Scientist: The target is a CdiI immunity protein domain-containing protein from Alphaproteobacteria, possibly just one domain of it. Its site spans helices and loops, with acidic residues such as D24, D79 and D84 and hydrophobic ones such as F85 and L88. The binder is a nanobody, and numbering runs sequentially along each chain.

The target sequence is: MPVPDEFVTFTAFFHQDFDLLFADGEGLIEDAIGHTPIEQRKIIKDYLDDLLSGKYTEAELRLIWKSTRAEISPFRGNDGSCADFLRLIRSFFA

The starting nanobody is: QVQLVESGGGLVQTGGSLRLSCAASGRTIGVVAYGWFRQAPGKEREFVSSIRRFSGTTFYANSVKGRFTISRDNAKNTVYLQMNSLKAEDTAVYYCAAFVNFFLRSTTESAYKYWGQGTQVTVSS

Here is the predicted structure of the unmutated complex.
């Protein structure tokens, strides 16, 4: 599934200065969703479900994440995975 | 807004076993990992073990590897620490904690926002 423009735009909220704005990942994710038009949220949710469907390896998920507008890699220098981060994001969607 | 309540501590002889439980409640949507820490009298609190919420990936302090096992029951929102082959140096107050800062390692104490009150484990010879 090609990366939707709505997802690429959503990932722009994951910029390198986010630590100055938020104490934890929950605040960042809620802020990103809050700035996302309601009609786009389903598209993003459905894309996250596709990414997490089991058809992608961790390496493939990392390449997809790096192809977006996100400026951070939430799996670099920590003990988490891209899949774990995507699951965290997905959990905030209705 | 996450509440953590530990149980299962007590007195046990060297070589014995205990199982600690940590019941999580409240708004747990933002939790990415749960951890166990311990603090012996006169010492700094130290990392024991952690488990990532979604993948189930586990981490252990070198001093407990092979003896302690962390696990989680998603349906009960409860984290366990099975402690086997207990030693005198395992005597401590054990704390359950919730890790919400995805961008740090789950072994990093400062990344844990929510903490339980602790449960005493005493290992006697």
């Amino acid at each position: 599934m090609p990366v939707p423009d709505e997802f690429v735009t959503f990932t722009a909220f994951f910029h390198q200065d986010f630590d100055l704005l938020f104490a934890d990942g929950e605040g960042l994710i809620e802020d990103a969703i809050g700035h996302t038009p309601i009609e786009q949220r389903k598209i993003i949710k459905d894309y996250l479900d596709d990414l997490l469907s089991g058809k992608y390896t961790e390496a493939e998920l990392r390449l997809i994440w790096k192809s977006t507008r996100a400026e951070i890699s939430p799996f670099r220098g920590n003990d988490g995975s891209c899949a774990d981060f995507l699951r965290l994001i997905r959990s905030f969607f209705a | 807004q996450v509440q953590l309540v530990e149980s299962g501590g007590g007195l046990v002889q060297t070589g014995g076993s205990l199982r600690l439980s940590c019941a999580a409640s409240g708004r747990t949507i933002g939790v990415v990992a749960y951890g166990w820490f311990r603090q012996a009298p006169g010492k700094e609190r130290e990392f024991v073990s952690s488990i990532r919420r979604f993948s189930g990936t586990t981490f252990y302090a070198n001093s407990v590897k092979g003896r302690f096992t962390i696990s989680r029951d998603n349906a009960k929102n409860t984290v366990y620490l099975q402690m086997n082959s207990l030693k005198a140096e395992d005597t401590a107050v054990y704390y359950c904690a919730a890790f919400v800062n995805f961008f740090l390692r789950s072994t990093t104490e400062s990344a844990y926002k929510y903490w339980g009150q602790g449960t005493q484990v005493t290992v006697s010879s």

Colleague: The structures and binding changes here are all computed, not measured in a lab.

Scientist: The nanobody's F103, in CDR3, rests against target I72, P74 and F85. Is F103W deleterious to binding?

Colleague: No, it is predicted to be neutral. Tryptophan keeps target I72 and P74 and trades F85 for F18, apparently an even exchange. The starting design stays.

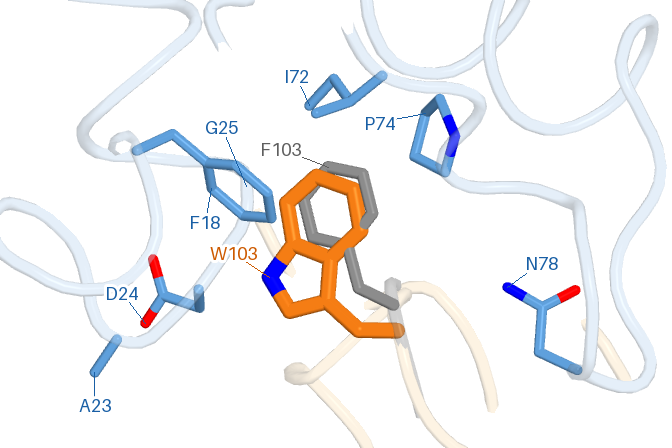
F103W near target F18, I72 and P74, with the old side chain gray, the new one orange and target residues blue. Here and below, any dashes link polar atoms that lie close in one sampled model; only those that persist from model to model count as bonds in the text.

Scientist: In CDR2, R53 grazes target L88 and S91, and F59 lies against target D79. In CDR3, V100 meets target D24. How would R53H+F59W+V100R change the interaction?

Colleague: It would weaken it greatly, in the prediction, and no reliable complex emerges. The larger side chains at 59 and 100 may crowd the interface, but the three effects can't be separated.

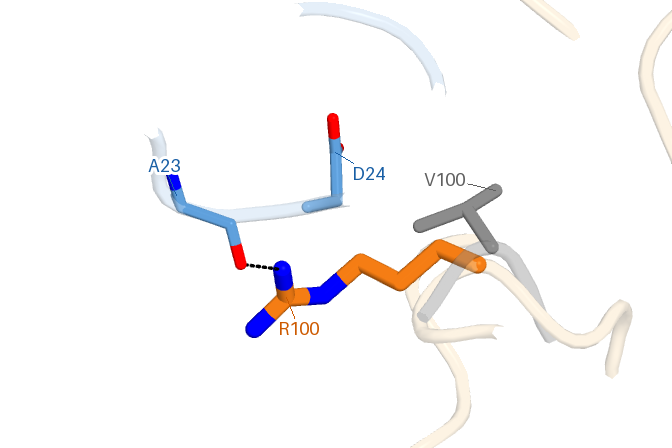
V100R near target A23 and D24.

Scientist: In CDR1, G30 lightly touches target E26, L88 and F92, while V31 has no steady contact. Could G30R+V31F weaken the interaction?

Colleague: Yes, it likely does. R30 reaches target F92, and F31 finds no steady partner. The nanobody's R27 loses its salt bridges to target E26 and E30, and its I29 leaves target S91. Although K113 picks up target E26, the added bulk seems to unsettle CDR1.

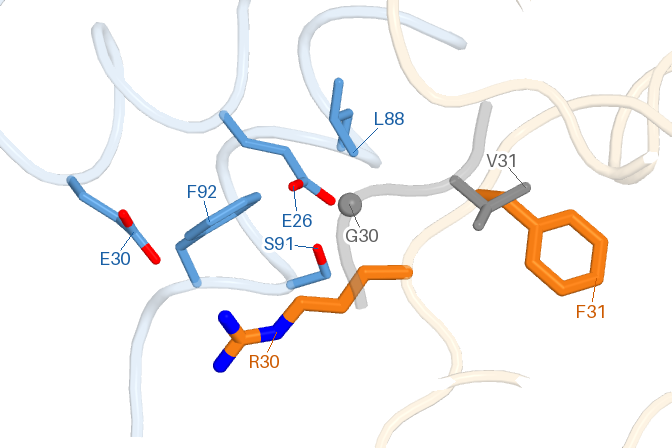
G30R+V31F near target E26, E30, L88 and F92.

Scientist: S55, in CDR2, hydrogen-bonds to target D84. I'd welcome your opinion on whether S55T pushes affinity up or down.

Colleague: Sharply down, by the prediction, with no dependable placement. Threonine keeps the hydroxyl, so its extra methyl may fit poorly among the present neighbors.

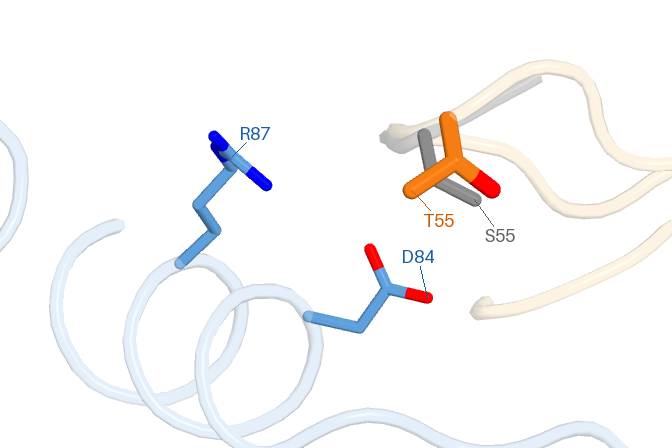
S55T near target D84 and R87.

Scientist: V32 touches target L88, F54 lies against target R87 and L88, and F103 meets target I72, P74 and F85. Does V32G+F54T+F103N bring stronger binding than the best design so far?

Colleague: No, predicted binding weakens greatly, and the arrangement becomes uncertain. Hydrophobic surface disappears from all three CDRs at once, which plausibly leaves too little to bury.

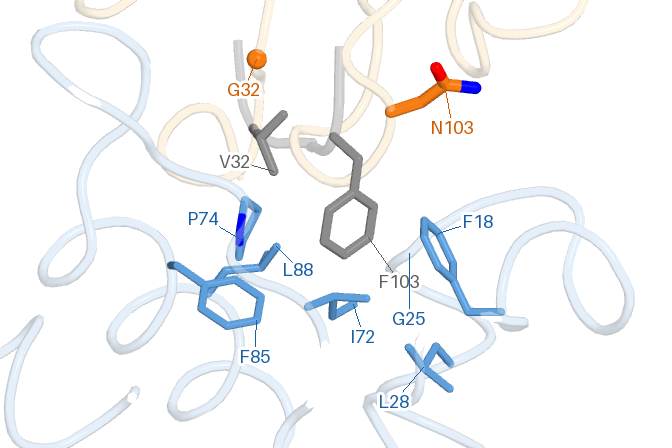
F103N+V32G near target I72, P74, F85 and L88.

Scientist: Back at S55, with its hydrogen bond to target D84, should I expect S55Q to leave binding intact or change it?

Colleague: Expect a large change for the worse, with no trustworthy complex. Glutamine can donate hydrogen bonds, but it may be too long for such a close partner.

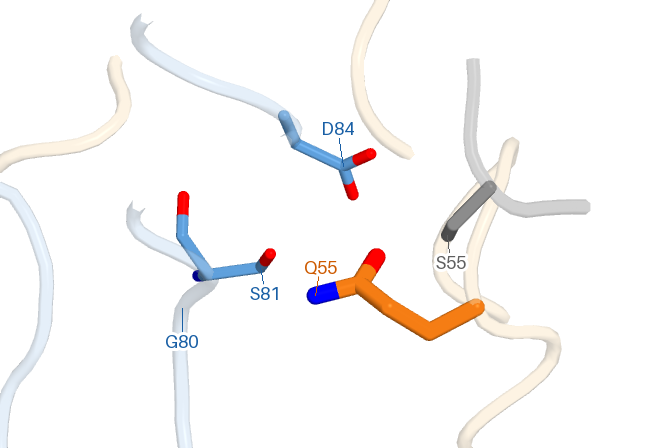
S55Q near target G80, S81 and D84.

Scientist: In CDR3, N101 only brushes target A23 and D24, and F103 rests against target I72, P74 and F85. Is N101R+F103W deleterious?

Colleague: No, it is predicted to be advantageous, and becomes the best design so far. R101 hydrogen-bonds to the backbone of target A23. W103 now meets target F18 and D24, its backbone bonding to target R76. F102 gains target F14, while V32 loosens from target L88. Since F103W alone is neutral, arginine seems to make the difference, at least beside tryptophan. Its reach and charge may suit this acidic edge.

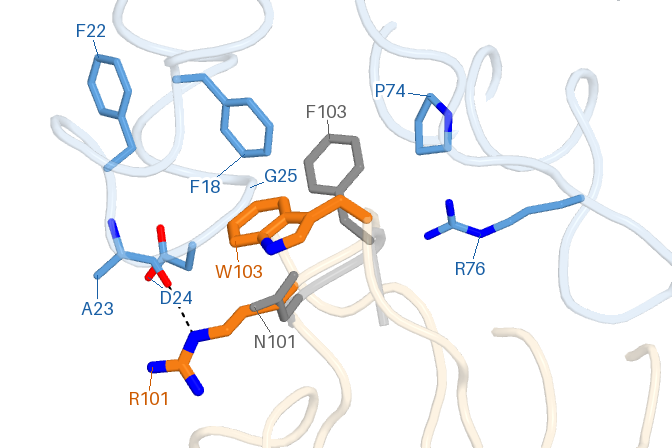
F103W+N101R near target F18, A23, D24 and R76.

Scientist: With those carried forward, F102 nestles among target F14, G25, L28, I29, P74 and F85, and F54 lies against target R87 and L88. How would F54K+F102N change the interaction?

Colleague: It is predicted to weaken it severely, leaving no credible complex. Both rings give way to polar groups, and asparagine looks ill suited to so hydrophobic a pocket, though this variant doesn't isolate it.

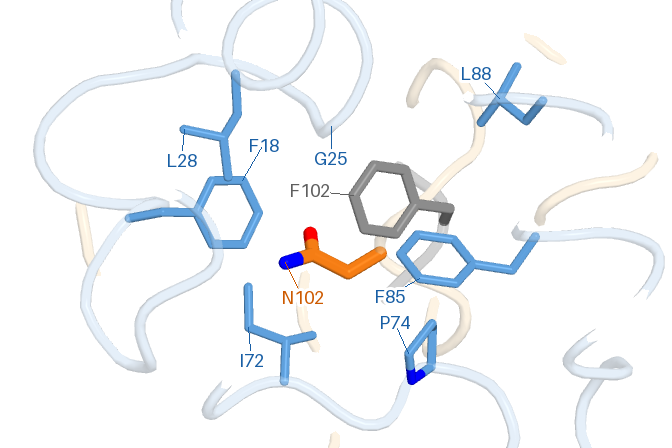
F102N near target L28, P74 and F85.

Scientist: R101 bonds to target A23, W103 contacts target F18, D24 and R76, and T108, also in CDR3, has no steady partner. Could R101N+W103G+T108D weaken the interaction?

Colleague: Yes, it likely weakens it greatly, and no clear binding mode remains. Removing arginine's reach and the whole tryptophan ring probably strips CDR3 of support.

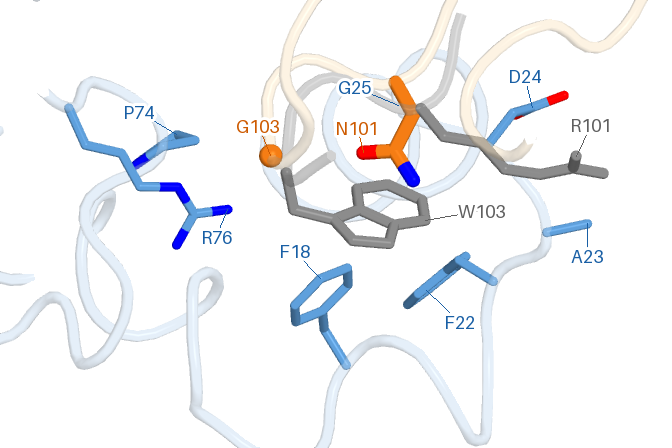
W103G+R101N laid onto the earlier design's pose, near target F18, A23, D24 and R76.

Scientist: F102 occupies that pocket around target F14, L28 and F85. Does F102V alone push affinity up or down?

Colleague: Far down, in the prediction, with no reliable placement. Valine is still hydrophobic, so the pocket appears to need phenylalanine's size and shape too.

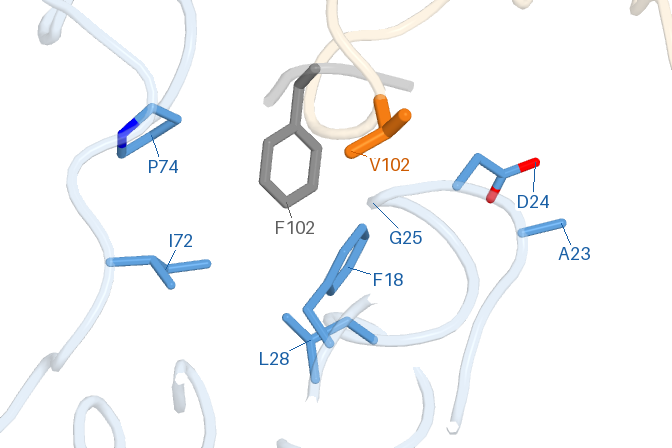
F102V near target G25, L28 and P74.

Scientist: S55 now bonds to target D84 through both backbone and side chain, and CDR3's L104 grazes target R76. Does S55T+L104W bring stronger binding?

Colleague: No, predicted binding drops steeply, and the complex is uncertain. That echoes S55T alone, so it says little about tryptophan at 104.

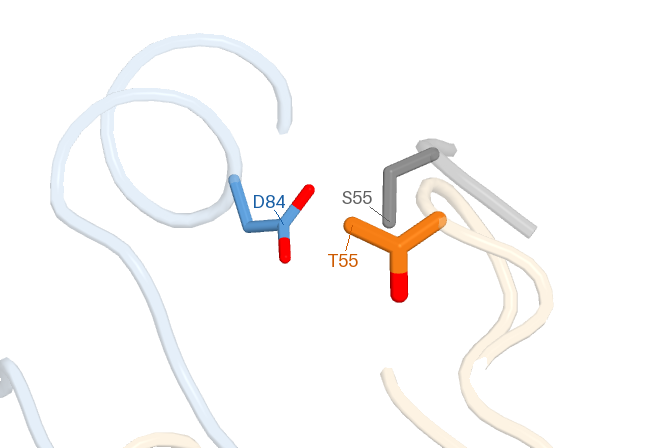
S55T near target D84.

Scientist: V32, in CDR1, now just skims target L88. Should I expect V32I to leave binding intact or change it?

Colleague: Expect a change for the better, making this the best design so far. I32 sits firmly against target L88, which F102 also reaches, although R52 loses a hydrogen bond to the backbone of target D79. The extra carbon probably fills a small hydrophobic gap.

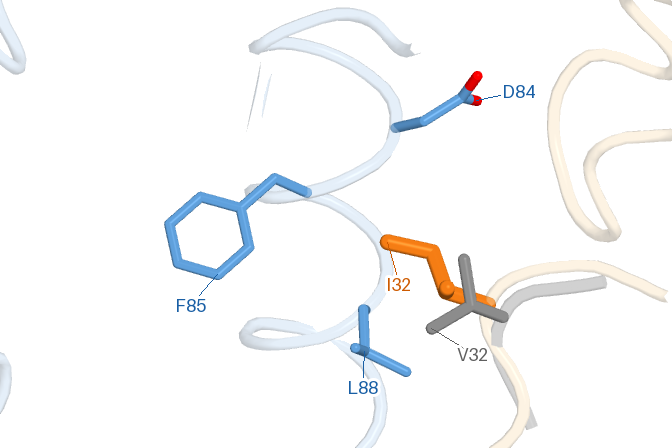
V32I near target D84, F85 and L88.

Scientist: Keeping I32, G30 grazes target E26, L88 and F92, R53 grazes target L88 and S91, and S55 bonds to target D84. Is G30P+R53F+S55I deleterious?

Colleague: Yes, it is predicted to be severely so, with no dependable complex. Isoleucine lacks a hydroxyl for target D84, and proline restricts the CDR1 backbone. Either could contribute, as could the new ring.

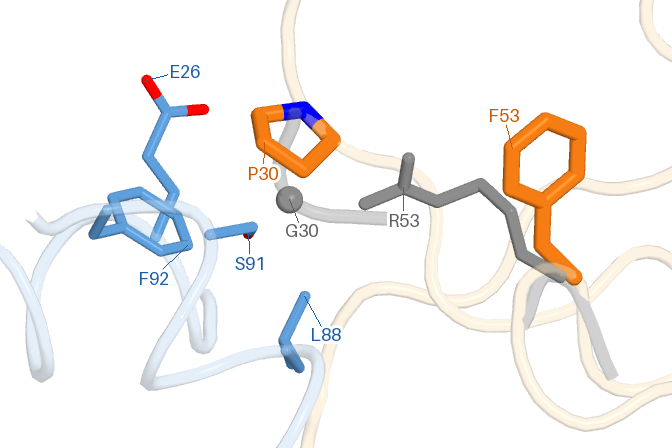
G30P+R53F laid onto the earlier design's pose, near target E26, L88, S91 and F92.

Scientist: R27 forms salt bridges with target E26 and E30, F102 fills its pocket, and CDR3's S106 hydrogen-bonds to target D79. How would R27D+F102Y+S106Y change the interaction?

Colleague: It would weaken it greatly, by the prediction, leaving the placement unresolved. Aspartate would face two like charges, a hydroxyl would enter the hydrophobic pocket, and a bulky ring would replace a small polar contact. Any could be responsible.

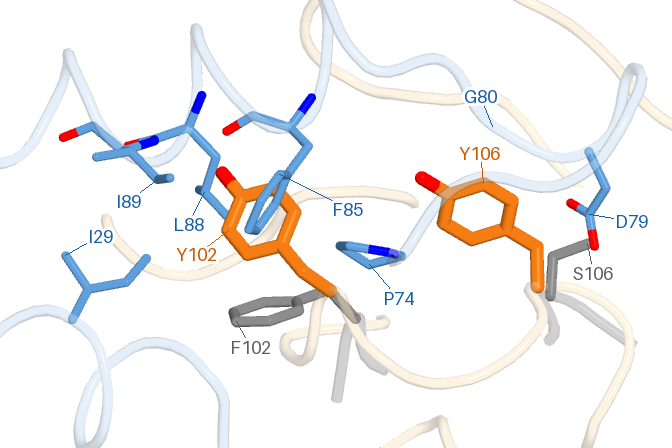
F102Y+S106Y laid onto the earlier design's pose, near target I29, P74, D79 and F85.

Scientist: CDR2's R52 forms a salt bridge with target D79, S55 bonds to target D84, and CDR3's R105 lies against the like-charged target R76. Could R52Y+S55T+R105S weaken the interaction?

Colleague: Unlikely; it should strengthen it, and this becomes the best design so far. Y52 lies along target G80, S81 and D84. T55 keeps both bonds to target D84 and also touches target A83. S105 hydrogen-bonds to target D79, presumably with less repulsion from R76. I32 and F54 add contacts with target D84, while S106 loses its backbone bond to target D79. Threonine's fit apparently depends on its surroundings, perhaps Y52, but no single replacement can take the credit.

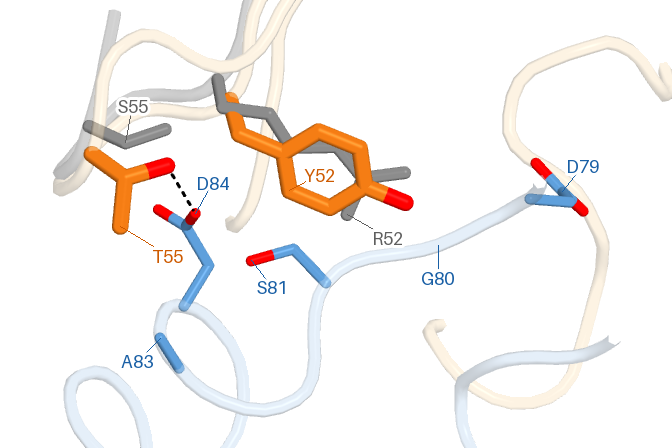
R52Y+S55T near target D79, G80, S81, A83 and D84.

Scientist: With all three carried forward, R53 brushes target D84 and L88, and T108 has no steady contact. Does R53K+T108D push affinity up or down?

Colleague: Neither direction, the prediction suggests, so neither replacement is kept. K53 only skims target D84, and D108 finds no steady partner. Both positions seem peripheral, and lysine preserves the charge at 53.

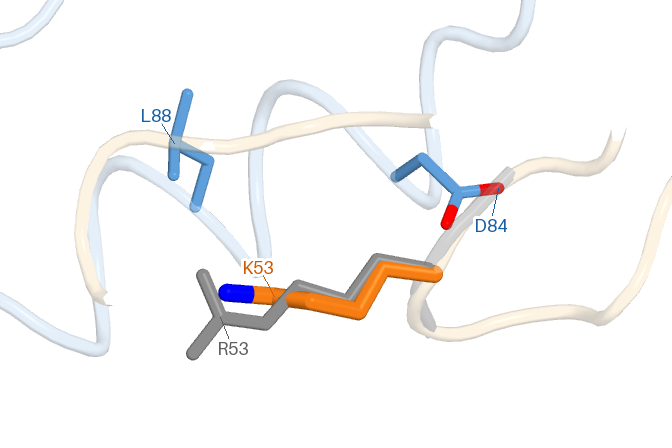
R53K near target D84 and L88.

Scientist: The nanobody's I29, in CDR1, touches target F92. W103 meets target D19 and D24, with a backbone bond to target R76. Does I29L+W103N bring stronger binding?

Colleague: No, predicted binding weakens greatly. L29 only grazes target L88 and F92, and N103 shifts to target F18 and I72. Despite new CDR3 contacts with target D79 and L88, R101 loses target A23, and F102 loses target F14 and L28. The large ring may help seat its neighbors, though leucine could share the blame.

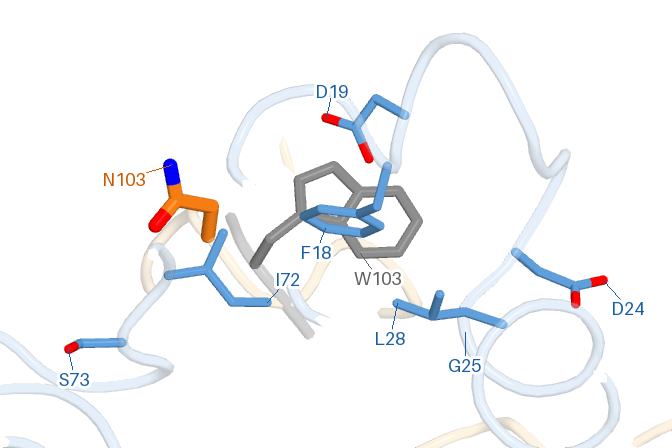
W103N near target F18, D19, D24 and I72.

Scientist: T55 contacts target A83 and D84, W103 meets target D19, D24 and R76, and T108 remains free. Should I expect T55S+W103F+T108D to leave binding intact or change it?

Colleague: Expect a change for the worse. S55 keeps its bonds to target D84 but loses target A83, and D108 has no steady partner. F103 settles among target F14, F18, L28, I72, P74 and F85, while F102 loses target F14 and L28. The two rings may compete for one pocket, though the lost methyl could matter too.

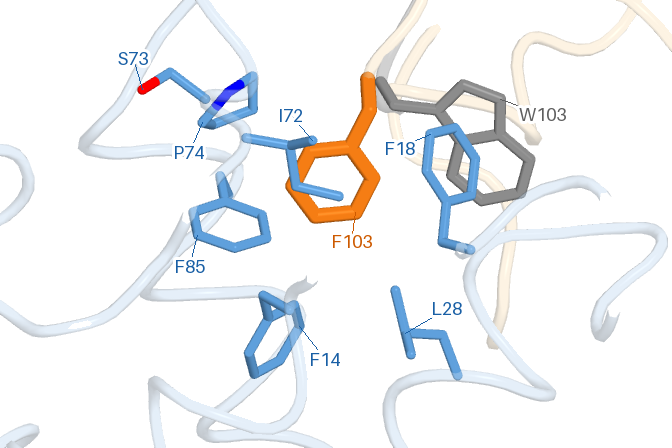
W103F near target F14, F18, L28, I72, P74 and F85.

Scientist: F54 lies against target D84, R87 and L88, W103 meets target D19, D24 and R76, and S105 bonds to target D79. Is F54D+W103K+S105E deleterious?

Colleague: Yes, strongly so in the prediction, with no convincing complex. Two rings vanish, and new acids arrive near target D84 and D79, so lost packing and repulsion are both plausible.

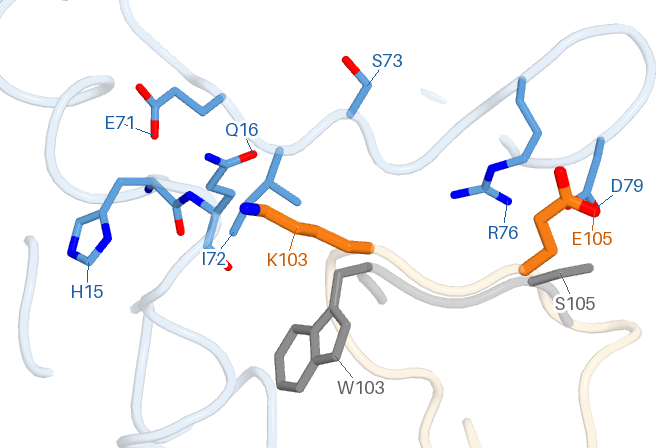
W103K+S105E laid onto the earlier design's pose, near target I72, R76 and D79.

Scientist: Which design comes out best overall?

Colleague: The one carrying V32I+R52Y+S55T+N101R+F103W+R105S. It is predicted to bind far better than the start, with a confidently modelled interface.

Its sequence is: QVQLVESGGGLVQTGGSLRLSCAASGRTIGVIAYGWFRQAPGKEREFVSSIYRFTGTTFYANSVKGRFTISRDNAKNTVYLQMNSLKAEDTAVYYCAAFVRFWLSSTTESAYKYWGQGTQVTVSS

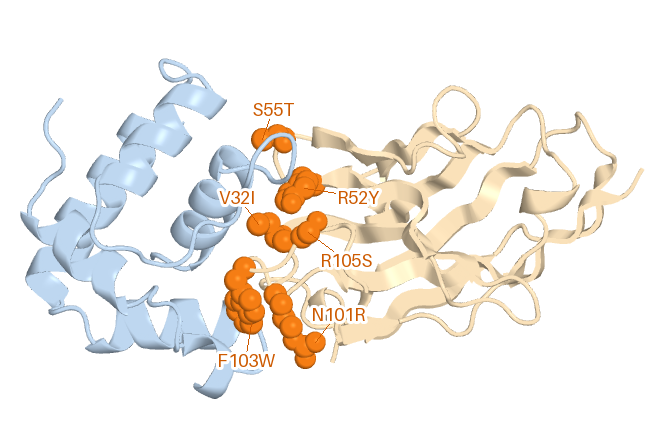
The whole final complex, with the target pale blue, the nanobody pale orange and side chains that differ from the start as orange spheres.

Scientist: What does this target want from a binder?

Colleague: The predictions favor a hydrophobic center, with the nanobody's F102 in the pocket around target F14, L28 and F85, and I32 and F54 covering target L88. Beside it, they favor W103 paired with R101, which reaches the backbone of target A23.

Around target D79 and D84, they favor Y52 with small hydroxyl side chains at 55 and 105, and threonine at 55 only in that combination. At the acidic rim, the best design keeps R27 against target E26 and E30, and K113 against target D24.

They argue against shrinking F102, lengthening residue 55 or adding bulk at 30 and 31 together. Variants with polar replacements for the rings at 54, 102 or 103, or acids facing the target's acids, also fare badly in the predictions, though always with several replacements at once.